# A nanobody against a DUF2283 domain

The starting design is a nanobody that lays its three CDR loops and part of its framework across the strands of a DUF2283 domain-containing protein from Actinomycetota. Every structure and binding outcome described here is computed, not measured.

Target sequence: MTLTLGGITFDRVVYDADGDVLYLHVGDPSTAVEFEGVPEGHHVRYAVDGSLVGITLLSPKWLLEHDGEIVLTLPERTIRATDLRPVLAAV

Starting nanobody: QVQLVESGGGLVQPGGRLRLSCAASGFPSKVYYMQWYRQSPGTERELVAAIDVHIGEPDYGDSVKGRFTISRDNAKTTVYLEMNSLKPEDTATYYCSAFERGKQYWGRGTQVTVSS

Folding the sequences together gives this model.
Amino acid sequence: MTLTLGGITFDRVVYDADGDVLYLHVGDPSTAVEFEGVPEGHHVRYAVDGSLVGITLLSPKWLLEHDGEIVLTLPERTIRATDLRPVLAAV
Amino acid sequence: QVQLVESGGGLVQPGGRLRLSCAASGFPSKVYYMQWYRQSPGTERELVAAIDVHIGEPDYGDSVKGRFTISRDNAKTTVYLEMNSLKPEDTATYYCSAFERGKQYWGRGTQVTVSS
Repeated sequence: MTLTLGGITFDRVVYDADGDVLYLHVGDPSTAVEFEGVPEGHHVRYAVDGSLVGITLLSPKWLLEHDGEIVLTLPERTIRATDLRPVLAAV
Repeated sequence: QVQLVESGGGLVQPGGRLRLSCAASGFPSKVYYMQWYRQSPGTERELVAAIDVHIGEPDYGDSVKGRFTISRDNAKTTVYLEMNSLKPEDTATYYCSAFERGKQYWGRGTQVTVSS
């Protein structure tokens, strides 16, 4: 399963339904060298070349149900997600 | 009332060790994802480490990887941060954080000072 957010296609998608936590990665997770939080509380991972290779979305099902969107504010752009139903429907 | 209470901070010499604890209580449901952040005066809060109760691989900020270990006692909803090889740049207020139902909760913080 893949998921595209902010023009980036993540090919590793793991959802912890009990915790409502969504983990997204591009390729091998070992390529990430930085782990940072965004103002909205989500986490991001960057490769050595500065490319965004990982996202951890906190409470994505809750946020979509109550806010209609998930926002990630990054230094150079803002990512918005409004529909993750295929991924979040996994039980 | 939701509470996150940090403890274990203090003054330590470079190369020293400290163990921080954070006790979570009063949450309406079980807390599955917990984090440590830190902040020095004049800087933004920095994510230090995070742990998920179901997925056993914790994550660490680049500046602490290999030196700090996050762990969790699921029976007590307590998270720990073992800090080794401490450096002056680790001096900060350390905050425990939990994210539950779309909201991020914070403790009051515990001070860690690394000074020769």

Numbering is sequential along each chain, with no antibody scheme. In CDR1, binder Tyr33 rests among target Val21, Tyr23, His43 and Leu58. CDR2 stretches from target Asp16 and Asp18 to Phe35 and Arg45, while CDR3 reaches target Gly41, Ser59 and the helical Trp62.

## The central strands and the aspartates beside them

Round 1 makes the binder replacements Tyr33Phe and Asp52Asn, and predicted affinity is higher. Phe33 stays against target Val21, His43 and Leu58, giving up the hydrogen bond to His43 and contact with Tyr23. Binder Asp52 sat near the like charge of target Asp16, whereas Asn52 hydrogen-bonds to it and still bonds to target Tyr23. Relieving that repulsion plausibly helps, and both replacements enter the working design.

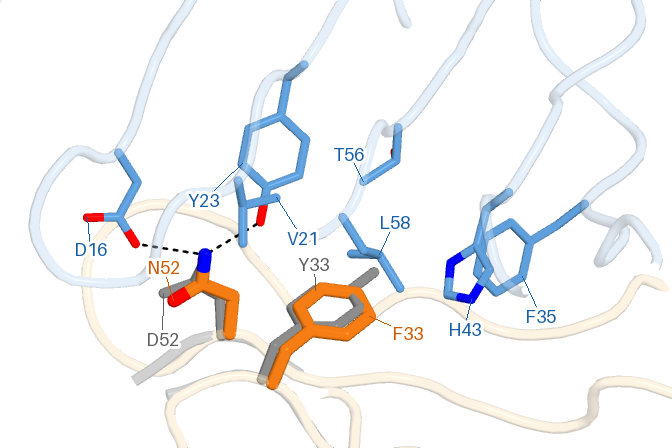
Tyr33Phe and Asp52Asn near target Asp16, Tyr23 and His43, with old side chains gray, new ones orange and target residues blue. The close-ups each come from a single predicted structure, whose polar contacts are dashed; some don't hold up in repeat predictions, and the text doesn't count them.

Round 2 introduces Tyr32Lys and His54Ser, which outperform the working design in silico. Binder Tyr32 simply leaned on the target's Asp18–Gly19 loop; Lys32 adds a salt bridge to Asp18 and a hydrogen bond to its backbone. Ser54 trades the histidine's contact with target Asp18 for a hydrogen bond to Asp16. A cation and a hydroxyl both suit an acidic patch, and the pair is kept.

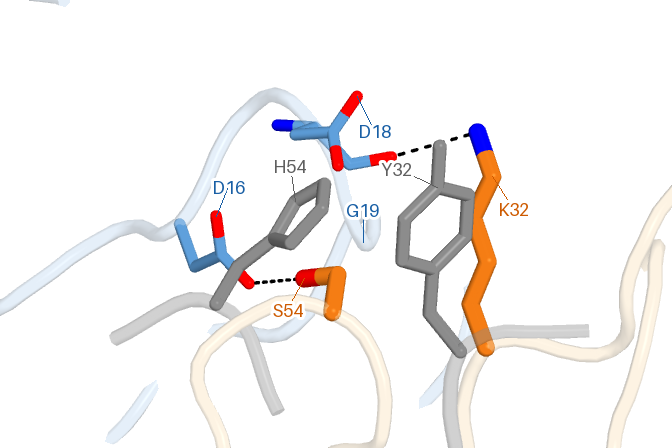
Tyr32Lys and His54Ser by target Asp16, Asp18 and Gly19, with the old binder laid onto the new pose.

## The rim of the interface

With Glu57Met and Gln104Met, round 3 comes out ahead in the prediction. Binder Glu57 had no stable partner, but Met57 lies against target Tyr23, and Met104 settles onto target Gly41, which the glutamine only grazed. Binder Gln35 gains a hydrogen bond to target His43, while binder Arg101 and Gly102 lose backbone bonds to target Ser59. The added nonpolar contact may outweigh that loss. Both methionines carry forward.

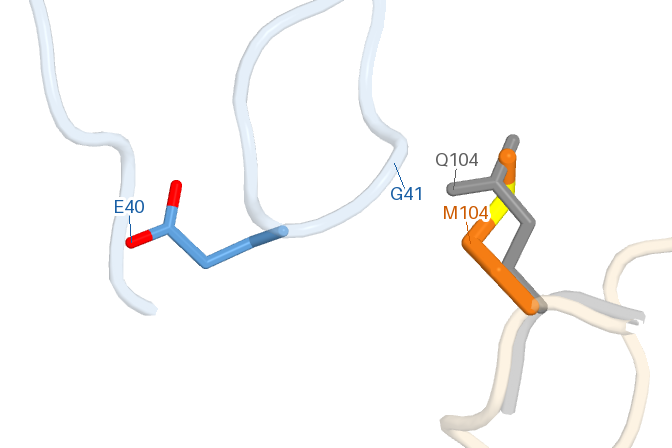
Gln104Met beside target Glu40 and Gly41.

Round 4 tries Ser29Asp and Lys30Ser and is predicted to be neutral. Neither CDR1 position engages the target steadily, before or after, so the working design stands.

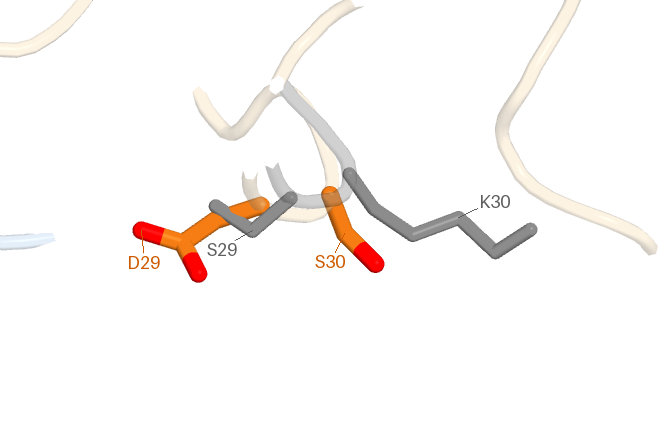
Ser29Asp and Lys30Ser, with no target residue close enough to draw.

## CDR2 and CDR3 at either end of the site

In round 5, Ser54Asn and Gly102Leu give a much lower predicted affinity. Binder Ser54 and Gly102 only brush the target in the working design. Asn54 now hydrogen-bonds to target Asp16 and Asp18, and Leu102 meets target Trp62. These gains do not explain the drop, and the pair is discarded.

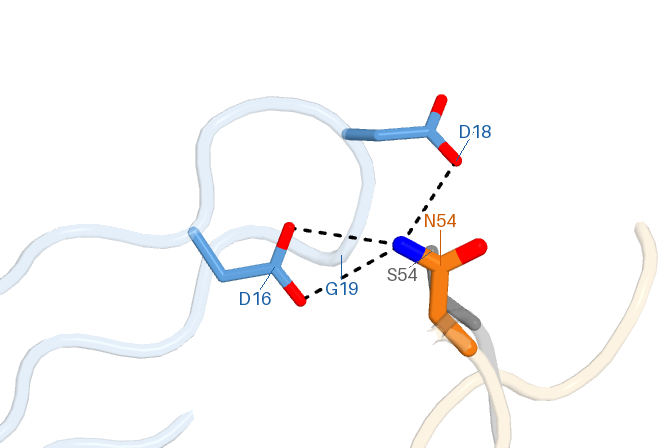
Ser54Asn beside target Asp16, Asp18 and Gly19.

Round 6 brings Met57Ile and Pro58Thr, leaving predicted affinity about level. Binder Ile57 covers target Tyr23 as methionine did, and binder position 58 has no steady contact either way. Neither is adopted.

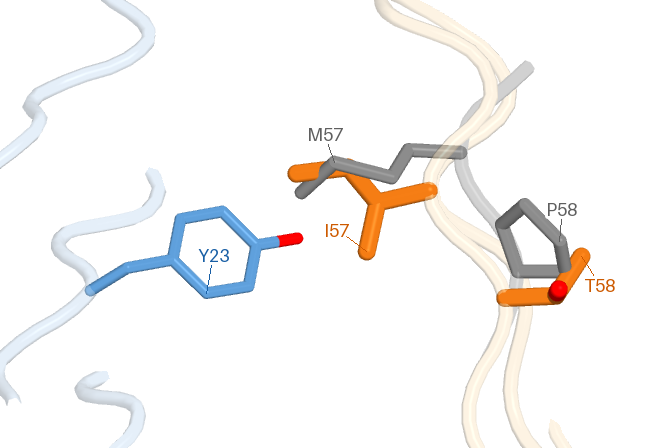
Met57Ile and Pro58Thr near target Tyr23.

Round 7 pairs Ala50Met with Gly102Thr and falls far behind in the prediction. Binder Ala50 was just within reach of target His43, and Gly102 of target Ser59, Trp62 and Leu63. Crowding by the larger side chains is conceivable, but the variant cannot be placed reliably, so its contacts offer no explanation.

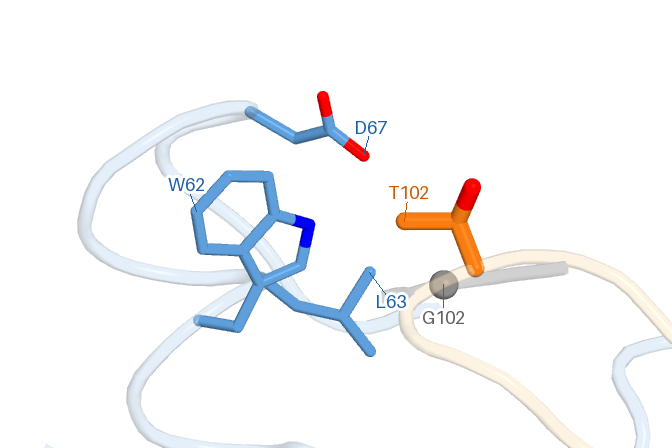
Gly102Thr near target Trp62, Leu63 and Asp67.

Asn52Leu and Phe99Ile, in round 8, are predicted to be deleterious. Binder Leu52 touches target Asp16 but cannot make the asparagine's hydrogen bonds to Asp16 and Tyr23. Binder Phe99 spanned target Gly41, Leu58 and Ser59, whereas Ile99 reaches only Leu58. Either loss could be responsible.

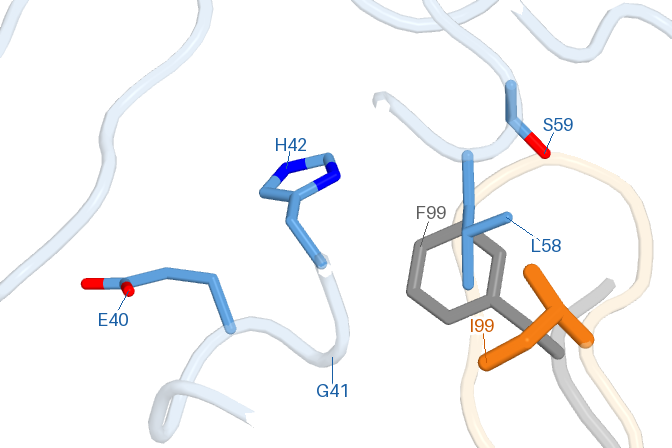
Phe99Ile among target Gly41, Leu58 and Ser59.

## The strand face and its charged neighbors

Round 9 combines Phe33Tyr with Met57Ile and underperforms in silico. Binder Tyr33 keeps the ring's contacts and regains the hydrogen bond to target His43, while Ile57 this time loses steady contact with target Tyr23. Since Ile57 was tolerated in round 6, suspicion leans toward the hydroxyl, whose bond may not repay the cost of shedding water.

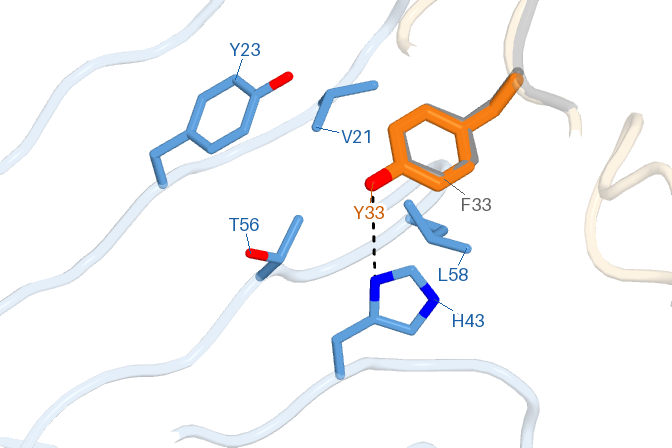
Phe33Tyr among target Val21, Tyr23, His43 and Leu58.

Round 10 tests Asp59Leu and Arg101Tyr, and predicted affinity is far lower. Binder Leu59 still lies against target Phe35, but the salt bridge to target Arg45 is gone. Binder Tyr101 contacts target Trp62 as arginine did, though without a positive charge. The broken salt bridge is the most visible suspect.

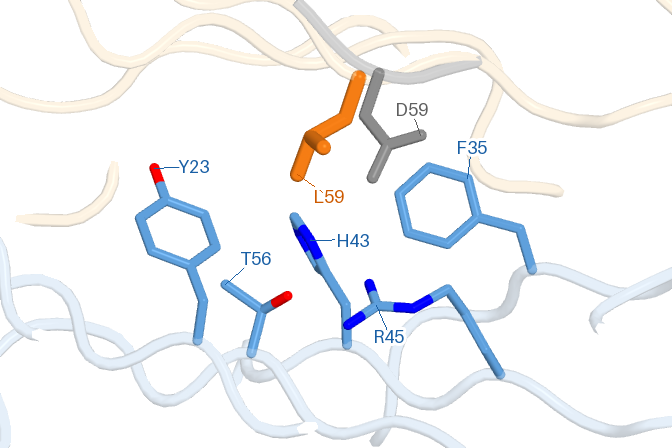
Asp59Leu near target Phe35 and Arg45.

For round 11 the replacements are Phe33Ile and Phe99Asn, which come out behind in the prediction. Binder Ile33 keeps target Val21 and Leu58 but loses His43. Asn99 holds target Leu58 and hydrogen-bonds to Ser59, yet leaves Gly41. Binder Lys32 also loses its bond to the target Asp18 backbone. The smaller side chains probably cover this face less well than the rings.

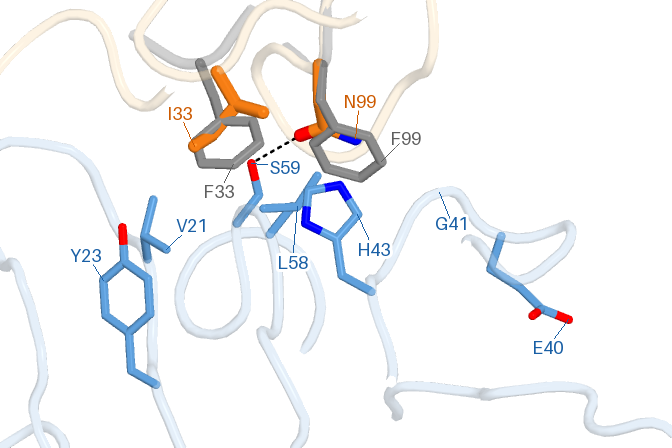
Phe33Ile and Phe99Asn near target Val21, Gly41, His43 and Leu58.

Round 12, with Ile55Tyr and Arg101Val, underperforms badly in silico. Binder Tyr55 retains the isoleucine's contact with target Asp16 and adds a hydrogen bond, and Val101 still touches target Trp62. The contacts do not account for the result, although binder position 101 has again lost its charge.

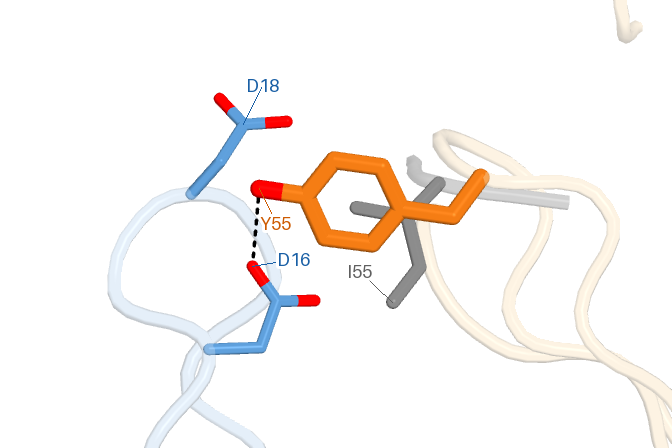
Ile55Tyr beside target Asp16 and Asp18.

Round 13 makes Ile55Arg and Asp59Met, and the prediction is for lower affinity. Binder Arg55 lies against target Asp16, as isoleucine did, without forming a salt bridge. Met59 preserves contact with target Phe35 but forfeits the pairing with Arg45, which again suggests that the aspartate's charge matters.

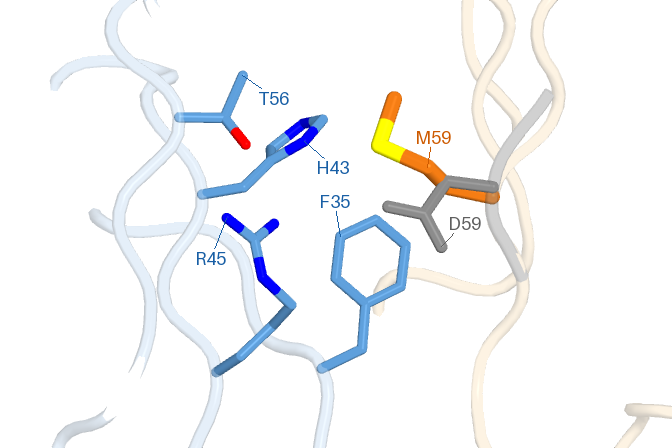
Asp59Met near target Phe35 and Arg45.

## The helix and the adjoining strands

Arg101Lys and Gly102Asn make up round 14, predicted to be neutral. Binder Lys101 stays on target Trp62 and gains a backbone hydrogen bond to Ser59, while Asn102 also comes against Trp62. A long cation may suit that aromatic ring, and binder position 102 evidently need not be glycine. The working design is unchanged.

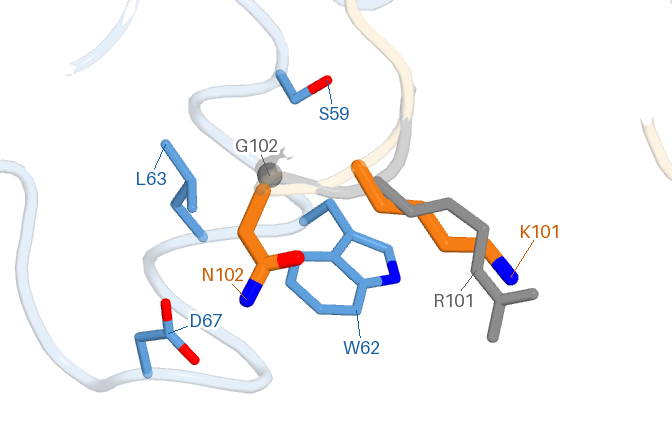
Arg101Lys and Gly102Asn near target Ser59, Trp62 and Leu63.

Round 15 introduces Phe33Trp and Asp59Ile, predicted to be strongly deleterious. Binder Trp33 hydrogen-bonds to target Tyr23 but leaves Val21, and Ile59 keeps target Phe35 without the Arg45 salt bridge. Nearby, binder Lys32 swaps its backbone bond for salt bridges to target Asp16 and Asp18, and binder Asn52 loses its bond to Asp16. The bulky indole may be displacing its neighbors, but the lost charge could matter as much.

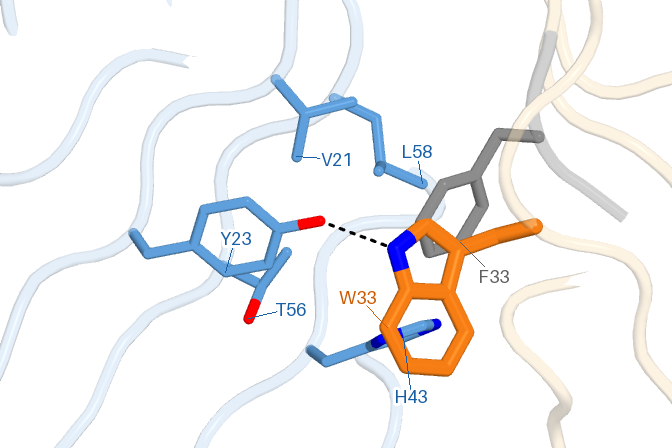
Phe33Trp among target Val21, Tyr23, His43 and Leu58.

In round 16, Phe33Tyr and Phe99Arg come out far behind in the prediction. Binder Tyr33 again bonds to target His43. Arg99 keeps target Leu58 and hydrogen-bonds to the Glu40 backbone, but gives up Gly41 and Ser59. The new polar bonds apparently fail to make up for replacing the phenylalanines.

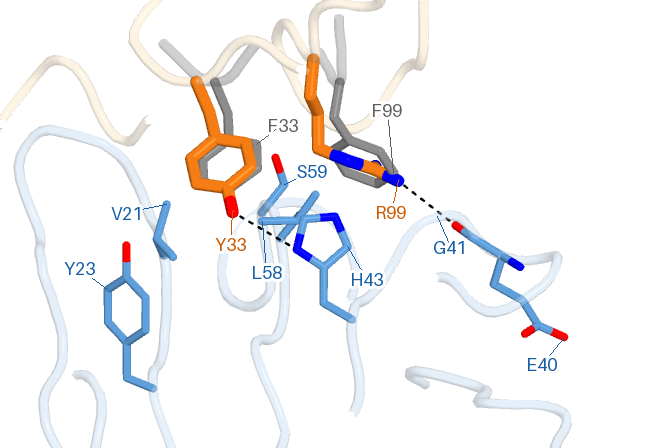
Phe33Tyr and Phe99Arg near target Glu40, Gly41, His43 and Leu58.

## The complex as a whole

The best design is the one from round 3, carrying Tyr32Lys, Tyr33Phe, Asp52Asn, His54Ser, Glu57Met and Gln104Met. It far outperforms the start in silico, with moderate confidence in the modelled interface.

Final nanobody: QVQLVESGGGLVQPGGRLRLSCAASGFPSKVKFMQWYRQSPGTERELVAAINVSIGMPDYGDSVKGRFTISRDNAKTTVYLEMNSLKPEDTATYYCSAFERGKMYWGRGTQVTVSS

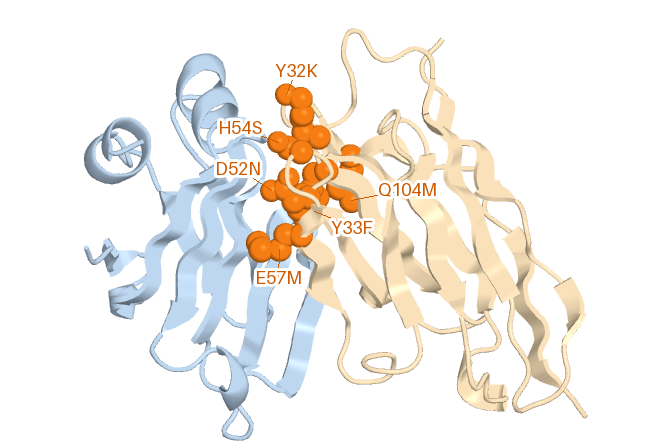
The final complex, with the target pale blue, the binder pale orange and side chains that differ from the start as orange spheres.

Because replacements came in pairs, preferences at single positions are inferences. The predictions favor phenylalanines at binder positions 33 and 99, covering target Val21, His43, Leu58 and Gly41. Facing target Asp16 and Asp18, they favor hydrogen-bond donors, binder Lys32 and Asn52, with a small Ser54 and nonpolar Ile55 alongside. Binder Asp59 is best left paired with target Arg45, and arginine or lysine at binder position 101 suits target Trp62. At the rim, binder Met57 and Met104 supply nonpolar contact with target Tyr23 and Gly41.

The predictions argue against a carboxylate facing target Asp16, a hydrophobic residue at binder position 59, and giving up either phenylalanine, even for an extra hydrogen bond.